The target is single-stranded DNA-binding protein from Enterobacterales, and the sequence used here may be just one domain of it. The binder is an antibody Fv, made of a heavy and a light variable domain.

Target sequence: MKTITGRITKTPKRIKTQTGKVMAVVTIQVETDKRTPYPLCVVGFDLLALELMLCQFGQRVSVTGSTGFHGGYQIKAAAIQHLV

Starting antibody: VH: DVQLQESGPSLVKPSQTLSLTCSVTGDSVTNDYWSWIRKFPGNRLEYMGYVMNADDIYYNPSLKSRISITRDTSKNQYYLDLNSVTTEDTATYYCANVQGEYWGQGTLVTVSA VL: DIVLTQSPATLSVTPGNSVSLSCRASQSVETSLHWYQQKSHESPRLLIKYTSFRESGIPSRFRGRGRGTRFRLSINSVETEDFGMYFCQQVYNLPFTFGGGTKLEIK

This is the structural model for those sequences.
């Protein structure tokens, strides 16, 4: 589990699944101390998907989850917190 | 701060439609997913469903086609309609946002002949 | 539907002692489990999101842990204001089902 802070850079998208499980994705730009900020896709299911759908461009968030879901370019969220 | 308040009748006859209103203050009803949850005698809680907009609604299959959840952005309210009620629908009904951060005070609805 | 079983149904405790409440899921919910407190004649109050994240204003004596199918809420040094009902809710699959509750009462 990792906790990553970033800002929303693409509006969230609801993804239709074959099982009916609720899924959404959003893109953040990860805040870093020492290197160039980079984009990261945040994937959420069920309640986390609904929380992702409420995200707005430029909003700062803290995402806790597992990275490397598809080659290290995604984080599967286990929790999200909206920051000021 | 966001505040929620349920309103509606406290007594409904069997076979009628139970209709409740949740009034939202402190935020726009368009800014969240809004739920209905009920608590039966004996402390069993049931998640009934949510509404965000006309294309993003969920109903618990246990309620089949009896349930409708709608919203009115001009009044900043959302609603529960439960058709064909029986005494088994007697419960305290709560409105809440889907994250569970904000809850109304609850309203007891008794279904009795 | 995912069934949540809370135990014990009732827990009697003297203020100052610590307790642990159990919530077991019928299938894995990963970490997607919330805890609520409900006092008599009040609405539920969200204590903990996603197993372990305390909501703002919740005292640090409340701690959640678990993963998969087994979860616990610990209350360190119970205070008189802590008595009431405690519910878990899974937020992993719709419908977001609740446990049957644990009543925490004064011994």
């Amino acid at each position: 589990m990792k906790t990553i802070t970033g800002r929303i850079t693409k509006t969230p998208k609801r993804i239709k699944t074959q099982t009916g499980k609720v899924m959404a994705v959003v893109t953040i730009q990860v805040e870093t101390d020492k290197r160039t900020p980079y984009p990261l896709c945040v994937v959420g299911f069920d309640l986390l998907a609904l929380e992702l759908m409420l995200c707005q461009f430029g909003q700062r968030v803290s995402v806790t989850g597992s990275t490397g879901f598809h080659g290290g370019y995604q984080i599967k969220a286990a929790a999200i917190q909206h920051l000021v | 701060d966001v505040q929620l308040q349920e309103s509606g009748p406290s007594l409904v006859k069997p076979s009628q439609t139970l209709s409740l209103t949740c009034s939202v203050t402190g935020d726009s009803v368009t800014n969240d997913y809004w739920s209905w949850i009920r608590k039966f005698p004996g402390n069993r809680l049931e998640y009934m469903g949510y509404v965000m907009n006309a294309d993003d609604i969920y109903y618990n299959p246990s309620l089949k086609s009896r349930i409708s959840i709608t919203r009115d952005t001009s009044k900043n309210q959302y609603y529960l309609d439960l058709n064909s009620v029986t005494t088994e629908d007697t419960a305290t009904y709560y409105c809440a946002n889907v994250q569970g951060e904000y809850w109304g005070q609850g309203t007891l609805v008794t279904v009795s002949a | 539907d995912i069934v949540l079983t809370q135990s014990p149904a009732t827990l009697s405790v003297t203020p100052g002692n610590s307790v642990s409440l159990s919530c077991r899921a019928s299938q894995s919910v990963e970490t997607s489990l919330h805890w609520y407190q409900q006092k008599s004649h009040e609405s539920p109050r969200l204590l903990i999101k996603y197993t372990s994240f305390r909501e703002s204003g919740i005292p640090s004596r409340f701690r959640g842990r678990g993963r998969g199918t087994r979860f616990r809420l610990s209350i360190n040094s119970v205070e008189t204001e802590d008595f009431g009902m405690y519910f878990c809710q899974q937020v992993y699959n719709l419908p977001f089902t609740f446990g049957g509750g644990t009543k925490l009462e004064i011994k």

The site centers on a helical stretch of the target where L47, L48, L50, M53 and L54 form a greasy surface around the acidic E51. Nearby loops supply R14, K21 and D46, while K76, A78 and A79 lie in strand structure. Antibody residues carry the prefix H: or L: for their chain, so a bare name such as L47 always belongs to the target. Numbering runs sequentially along each chain and follows no antibody scheme.

All structures and binding effects here are computed, and none has been tested at the bench. Each mutant is built on and compared with the baseline, meaning the best design so far.

Q: H:Q99, in CDR-H3, rests against E51. Is the antibody predicted to be a worse binder after H:Q99E?

A: Yes, it is predicted to bind far worse, and the substitution is dropped. The mutant finds no reliable position on the target. Glutamate is nearly the same shape as glutamine, so the likely trouble is the negative charge it would bring next to E51.

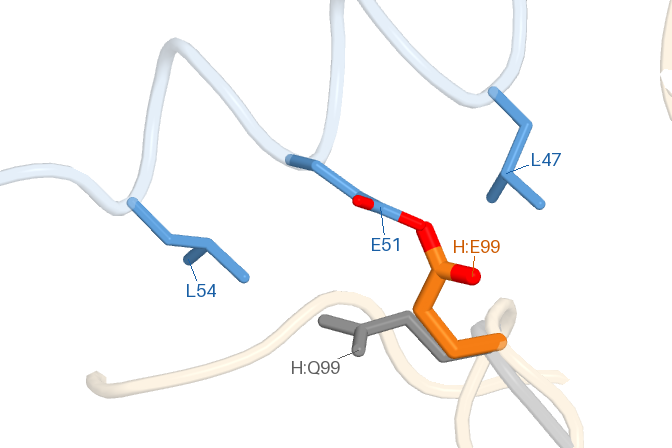
H:Q99E is overlaid on the baseline pose, with the old side chain in gray, the new one in orange and target residues L47, E51 and L54 in blue. The close-ups each come from a single predicted structure, whose polar contacts are dashed; the text goes by what most predictions agree on, which may be fewer bonds.

Q: Its neighbor H:V98 sits against L47 and L50. Does H:V98F favor or disfavor binding?

A: It disfavors predicted binding, so valine stays. The antibody docks differently, with the phenylalanine against the target's F69 and Y73. The ring may be too bulky for the space beside the two leucines, where being hydrophobic is only part of the fit.

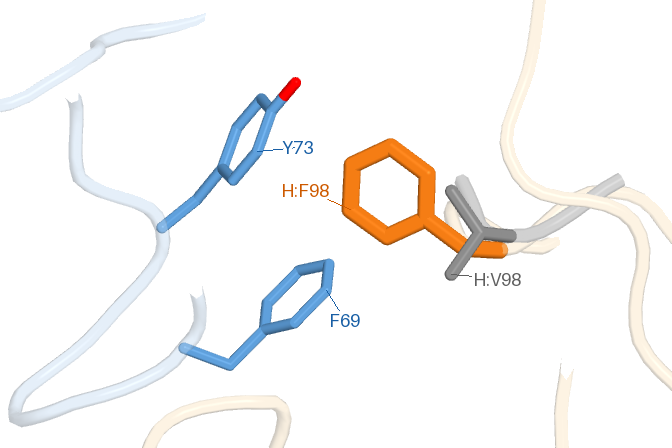
H:V98F is shown with target residues F69 and Y73, with the baseline antibody overlaid on the mutant's pose.

Q: H:Y50, in CDR-H2, leans on the target's L50. Does the H:Y50M mutant bind more tightly than the baseline?

A: No, computed binding is much weaker, and the baseline stands. No convincing complex forms in the model. Methionine is also hydrophobic, but its flexible chain probably cannot replace the broad, rigid face of a ring.

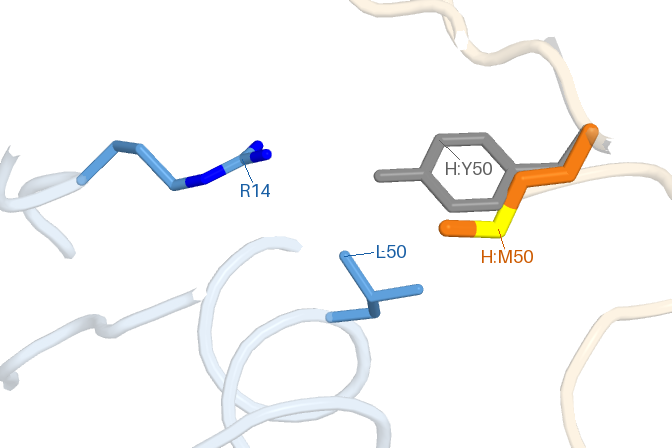
H:Y50M is overlaid on the baseline pose, near target residues R14 and L50.

Q: H:Y33, in CDR-H1, covers L50, M53 and L54, and H:Y50 shares the contact with L50. Briefly, what does H:Y33L + H:Y50R do to binding?

A: It severely impairs predicted binding, and neither substitution is kept. The antibody's placement becomes uncertain. Removing both rings and bringing a charge toward a greasy surface could each do harm, but this mutant cannot separate the effects.

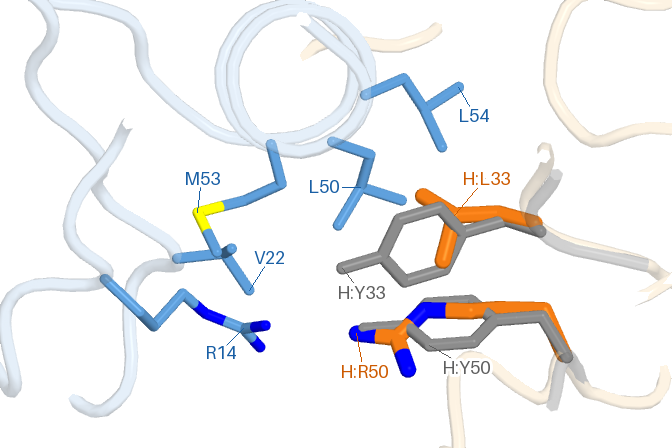
H:Y33L + H:Y50R is overlaid on the baseline pose, with target residues R14, V22, L50, M53 and L54.

Q: H:Q99 still lies against E51. Does H:Q99A leave a worse binder than the baseline?

A: No, it is predicted to bind better, and this mutant becomes the baseline. Alanine only grazes L47 and E51, so added packing is an unlikely explanation. Perhaps glutamine's polar amide costs more to bury beside the helix than it earns there. That would also fit the poor result with charged glutamate.

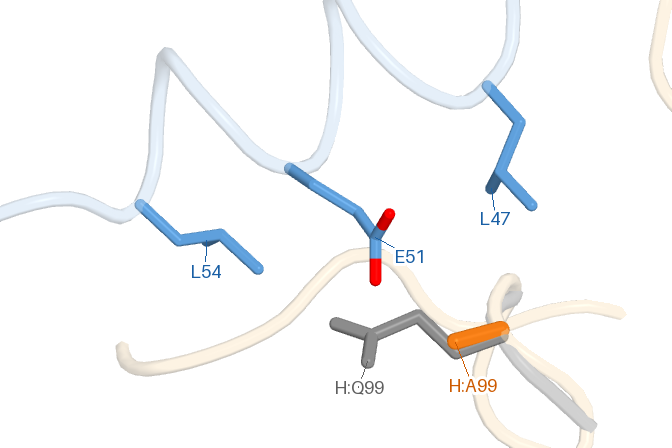
H:Q99A is shown with target residues L47, E51 and L54.

Q: L:F96, in CDR-L3, presses against D46 and L47. Is L:F96Y favorable or unfavorable for binding?

A: It is unfavorable in the model, and phenylalanine stays. The tyrosine still touches L47 and adds a hydrogen bond to its backbone, but no longer packs against D46. Elsewhere, L:F53 picks up a contact with T64. A hydroxyl must shed water to enter an interface, and the new bond may not repay that cost.

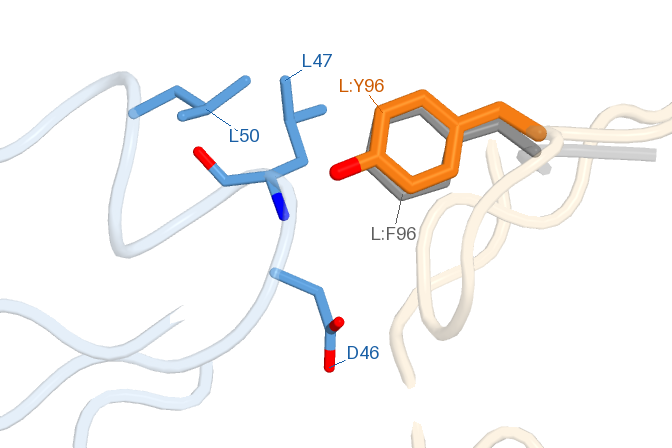
L:F96Y is shown with target residues D46, L47 and L50.

Q: L:E55, in CDR-L2, has no consistent contact with the target. Does the L:E55L mutant bind more tightly than the baseline?

A: Yes, it is predicted to bind more tightly, and L:E55L joins H:Q99A in the baseline. The leucine makes no lasting contact either, so contacts do not explain the gain. One possibility is that losing a negative charge eases the approach to a site containing D46 and E51.

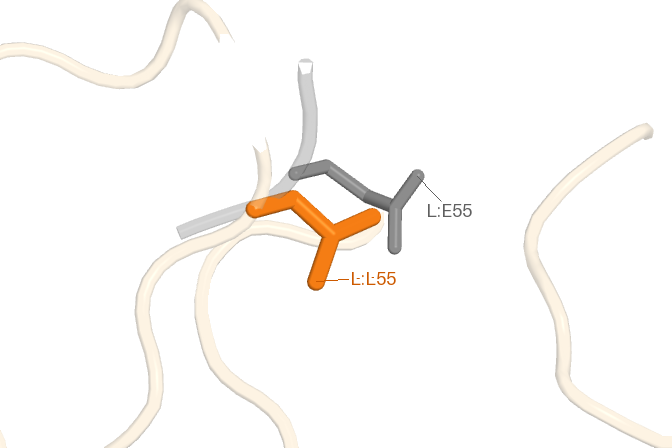
L:E55L is shown with no target residue close enough to draw.

Q: L:V91, in CDR-L3, nestles against L47. In short, how does L:V91R affect binding?

A: It sharply impairs modeled binding, and valine is retained. The mutant has no dependable docking arrangement. A long, charged arginine is probably hard to accommodate where a small hydrophobic side chain meets a leucine.

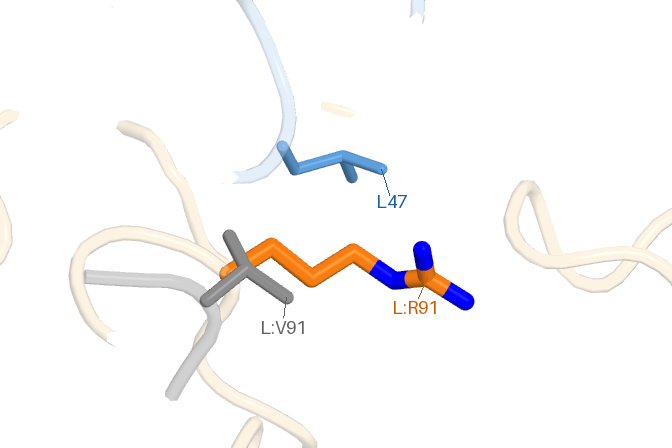
L:V91R is shown with target residue L47.

Q: L:T31, in CDR-L1, just brushes A78. Is the antibody a worse binder after L:T31M?

A: No, it is predicted to bind about the same, and the baseline keeps threonine. Methionine makes fuller contact with A78, and L:F53 gains a contact with Q81. The extra packing may only offset the cost of holding a flexible side chain still.

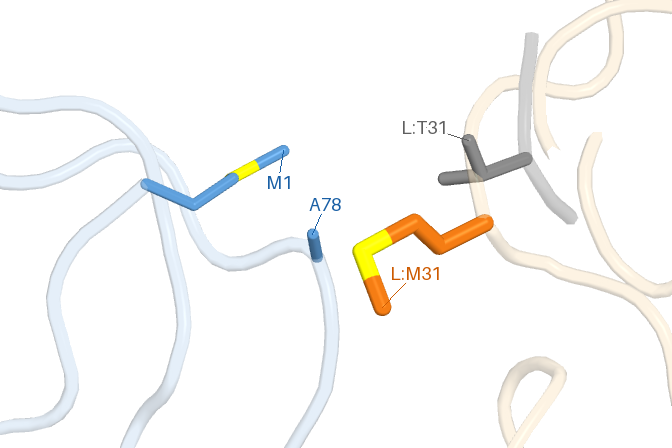
L:T31M is shown with target residues M1 and A78.

Q: L:Y50, in CDR-L2, lies against L48 and A79 and hydrogen-bonds to E51. Does L:Y50I favor or disfavor binding?

A: It disfavors computed binding, so the tyrosine remains. Isoleucine loses those contacts and only skims A78. Tyrosine seems to suit this mixed surface because its ring spans nonpolar residues of helix and strand while its hydroxyl can partner the acid.

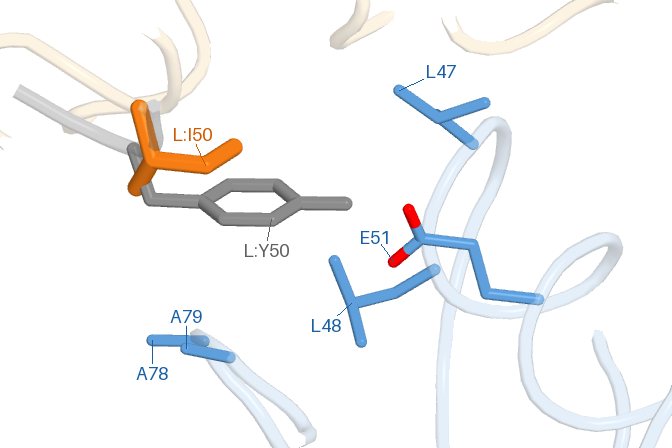
L:Y50I is shown with target residues L47, L48, E51, A78 and A79.

Q: H:D56, in CDR-H2, forms a salt bridge with R14. Does the H:D56T mutant hold the target more tightly than the baseline does?

A: No, predicted binding is far weaker, and aspartate stays. Threonine makes only glancing contact with R14. It is still small and polar but carries no charge, which suggests that the charge pairing is what matters here.

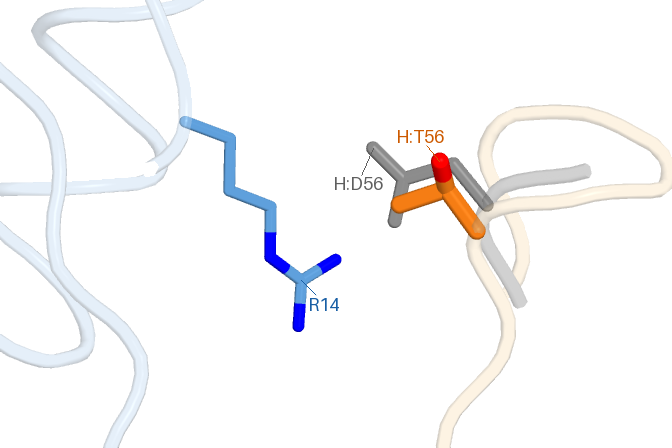
H:D56T is shown with target residue R14.

Q: H:N31, in CDR-H1, has a faint contact with L54. Briefly, what does H:N31I mean for binding?

A: It has essentially no predicted effect and is not carried forward. Isoleucine's contact with L54 is just as faint. The position is probably too far out for a hydrophobic side chain to bury much surface.

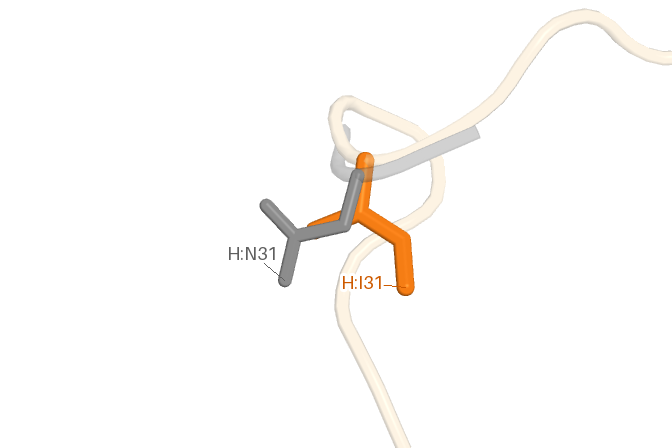
H:N31I is shown with no target residue near enough to draw.

Q: H:Y33 spreads across L50, M53 and L54. Does H:Y33Q make a worse binder than the baseline?

A: Yes, it is expected to bind far worse, and the baseline is unchanged. The model no longer settles on a clear complex. Narrow, polar glutamine is probably a poor cover for the hydrophobic patch under the ring. With no second substitution involved, this result points to H:Y33 as important in itself.

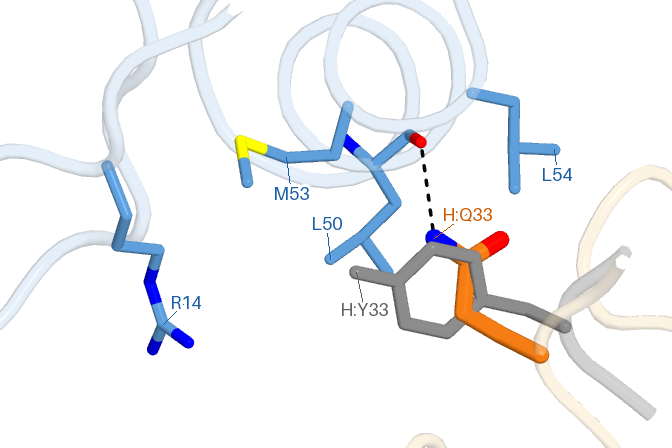
H:Y33Q is overlaid on the baseline pose, with target residues R14, L50, M53 and L54.

Q: H:A99 lightly touches L47 and E51, while L:N93, in CDR-L3, hydrogen-bonds to K21. Does H:A99L + L:N93S favor or disfavor binding?

A: The pair favors predicted binding, and both substitutions enter the baseline. Leucine packs against L47 and E51, while serine gives up the bond to K21 and only brushes D46. Elsewhere, the framework residue L:K49 gains a hydrogen bond to the backbone of I80, and L:F53 meets Q81. Leucine plausibly fills space that alanine leaves open without burying a polar group. Neither substitution is tested alone, however, so the credit belongs to the pair.

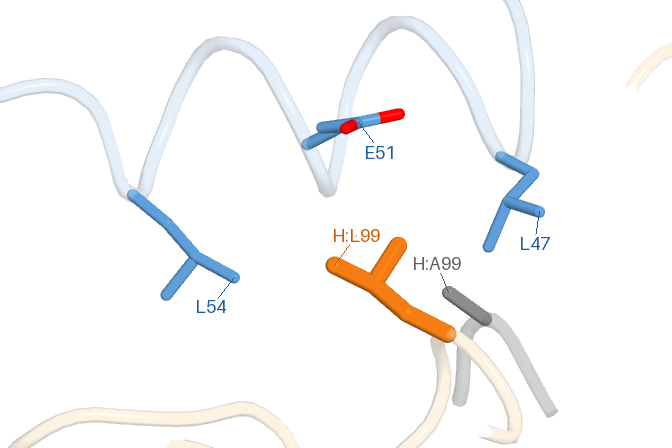
H:A99L is shown with target residues L47, E51 and L54.

Q: H:D56 keeps its salt bridge to R14 in this baseline. Does the H:D56R mutant bind more tightly?

A: No, modeled binding is far weaker, and aspartate is kept. The new arginine puts a positive charge close to R14, probably turning attraction into repulsion. Together with the threonine result, this argues for a negative charge at this position.

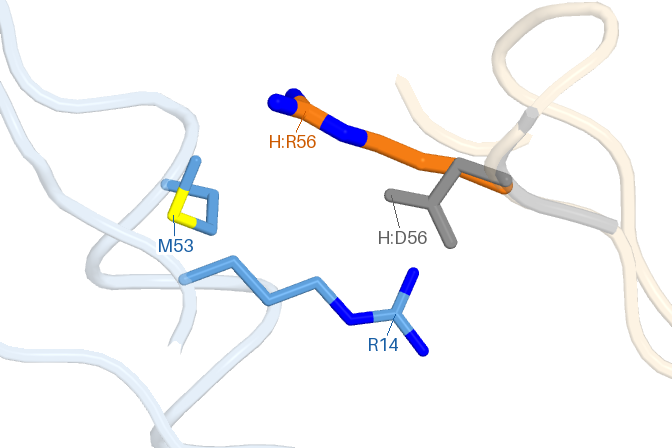
H:D56R is shown with target residues R14 and M53.

The best design overall is H:Q99L + L:E55L + L:N93S relative to the starting antibody. It is predicted to bind far better than the start, and its interface is modeled with confidence.

Final antibody: VH: DVQLQESGPSLVKPSQTLSLTCSVTGDSVTNDYWSWIRKFPGNRLEYMGYVMNADDIYYNPSLKSRISITRDTSKNQYYLDLNSVTTEDTATYYCANVLGEYWGQGTLVTVSA VL: DIVLTQSPATLSVTPGNSVSLSCRASQSVETSLHWYQQKSHESPRLLIKYTSFRLSGIPSRFRGRGRGTRFRLSINSVETEDFGMYFCQQVYSLPFTFGGGTKLEIK

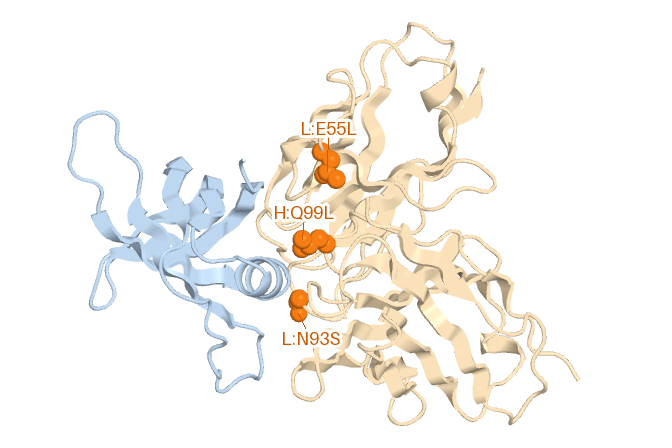
The final complex is shown with the target in pale blue, the antibody in pale orange and the side chains that differ from the start as orange spheres.

What the predictions favor against this target is a closely fitted, mostly nonpolar cover for the helix, with complementary charges around it. Aromatic rings carry much of the interface: H:Y33 over L50, M53 and L54, H:Y50 on L50, and L:F96 on D46 and L47. L:Y50 spans helix and strand while hydrogen-bonding to E51. Compact hydrophobic side chains suit H:V98 and L:V91 beside L47, and heavy position 99 does best with a nonpolar one, either alanine or, alongside L:N93S, leucine. Away from direct contact, leucine is preferred to glutamate at light position 55.

Among the charges, the predictions most clearly favor an acid at H:D56, facing R14. The final model also pairs L:E30 with K76 and L:K49 with E51, though no mutant tests those salt bridges. The changes to avoid are removing the interface tyrosines, putting bulky or charged groups in place of the valines, adding a hydroxyl to L:F96, and setting a like charge against E51 or R14.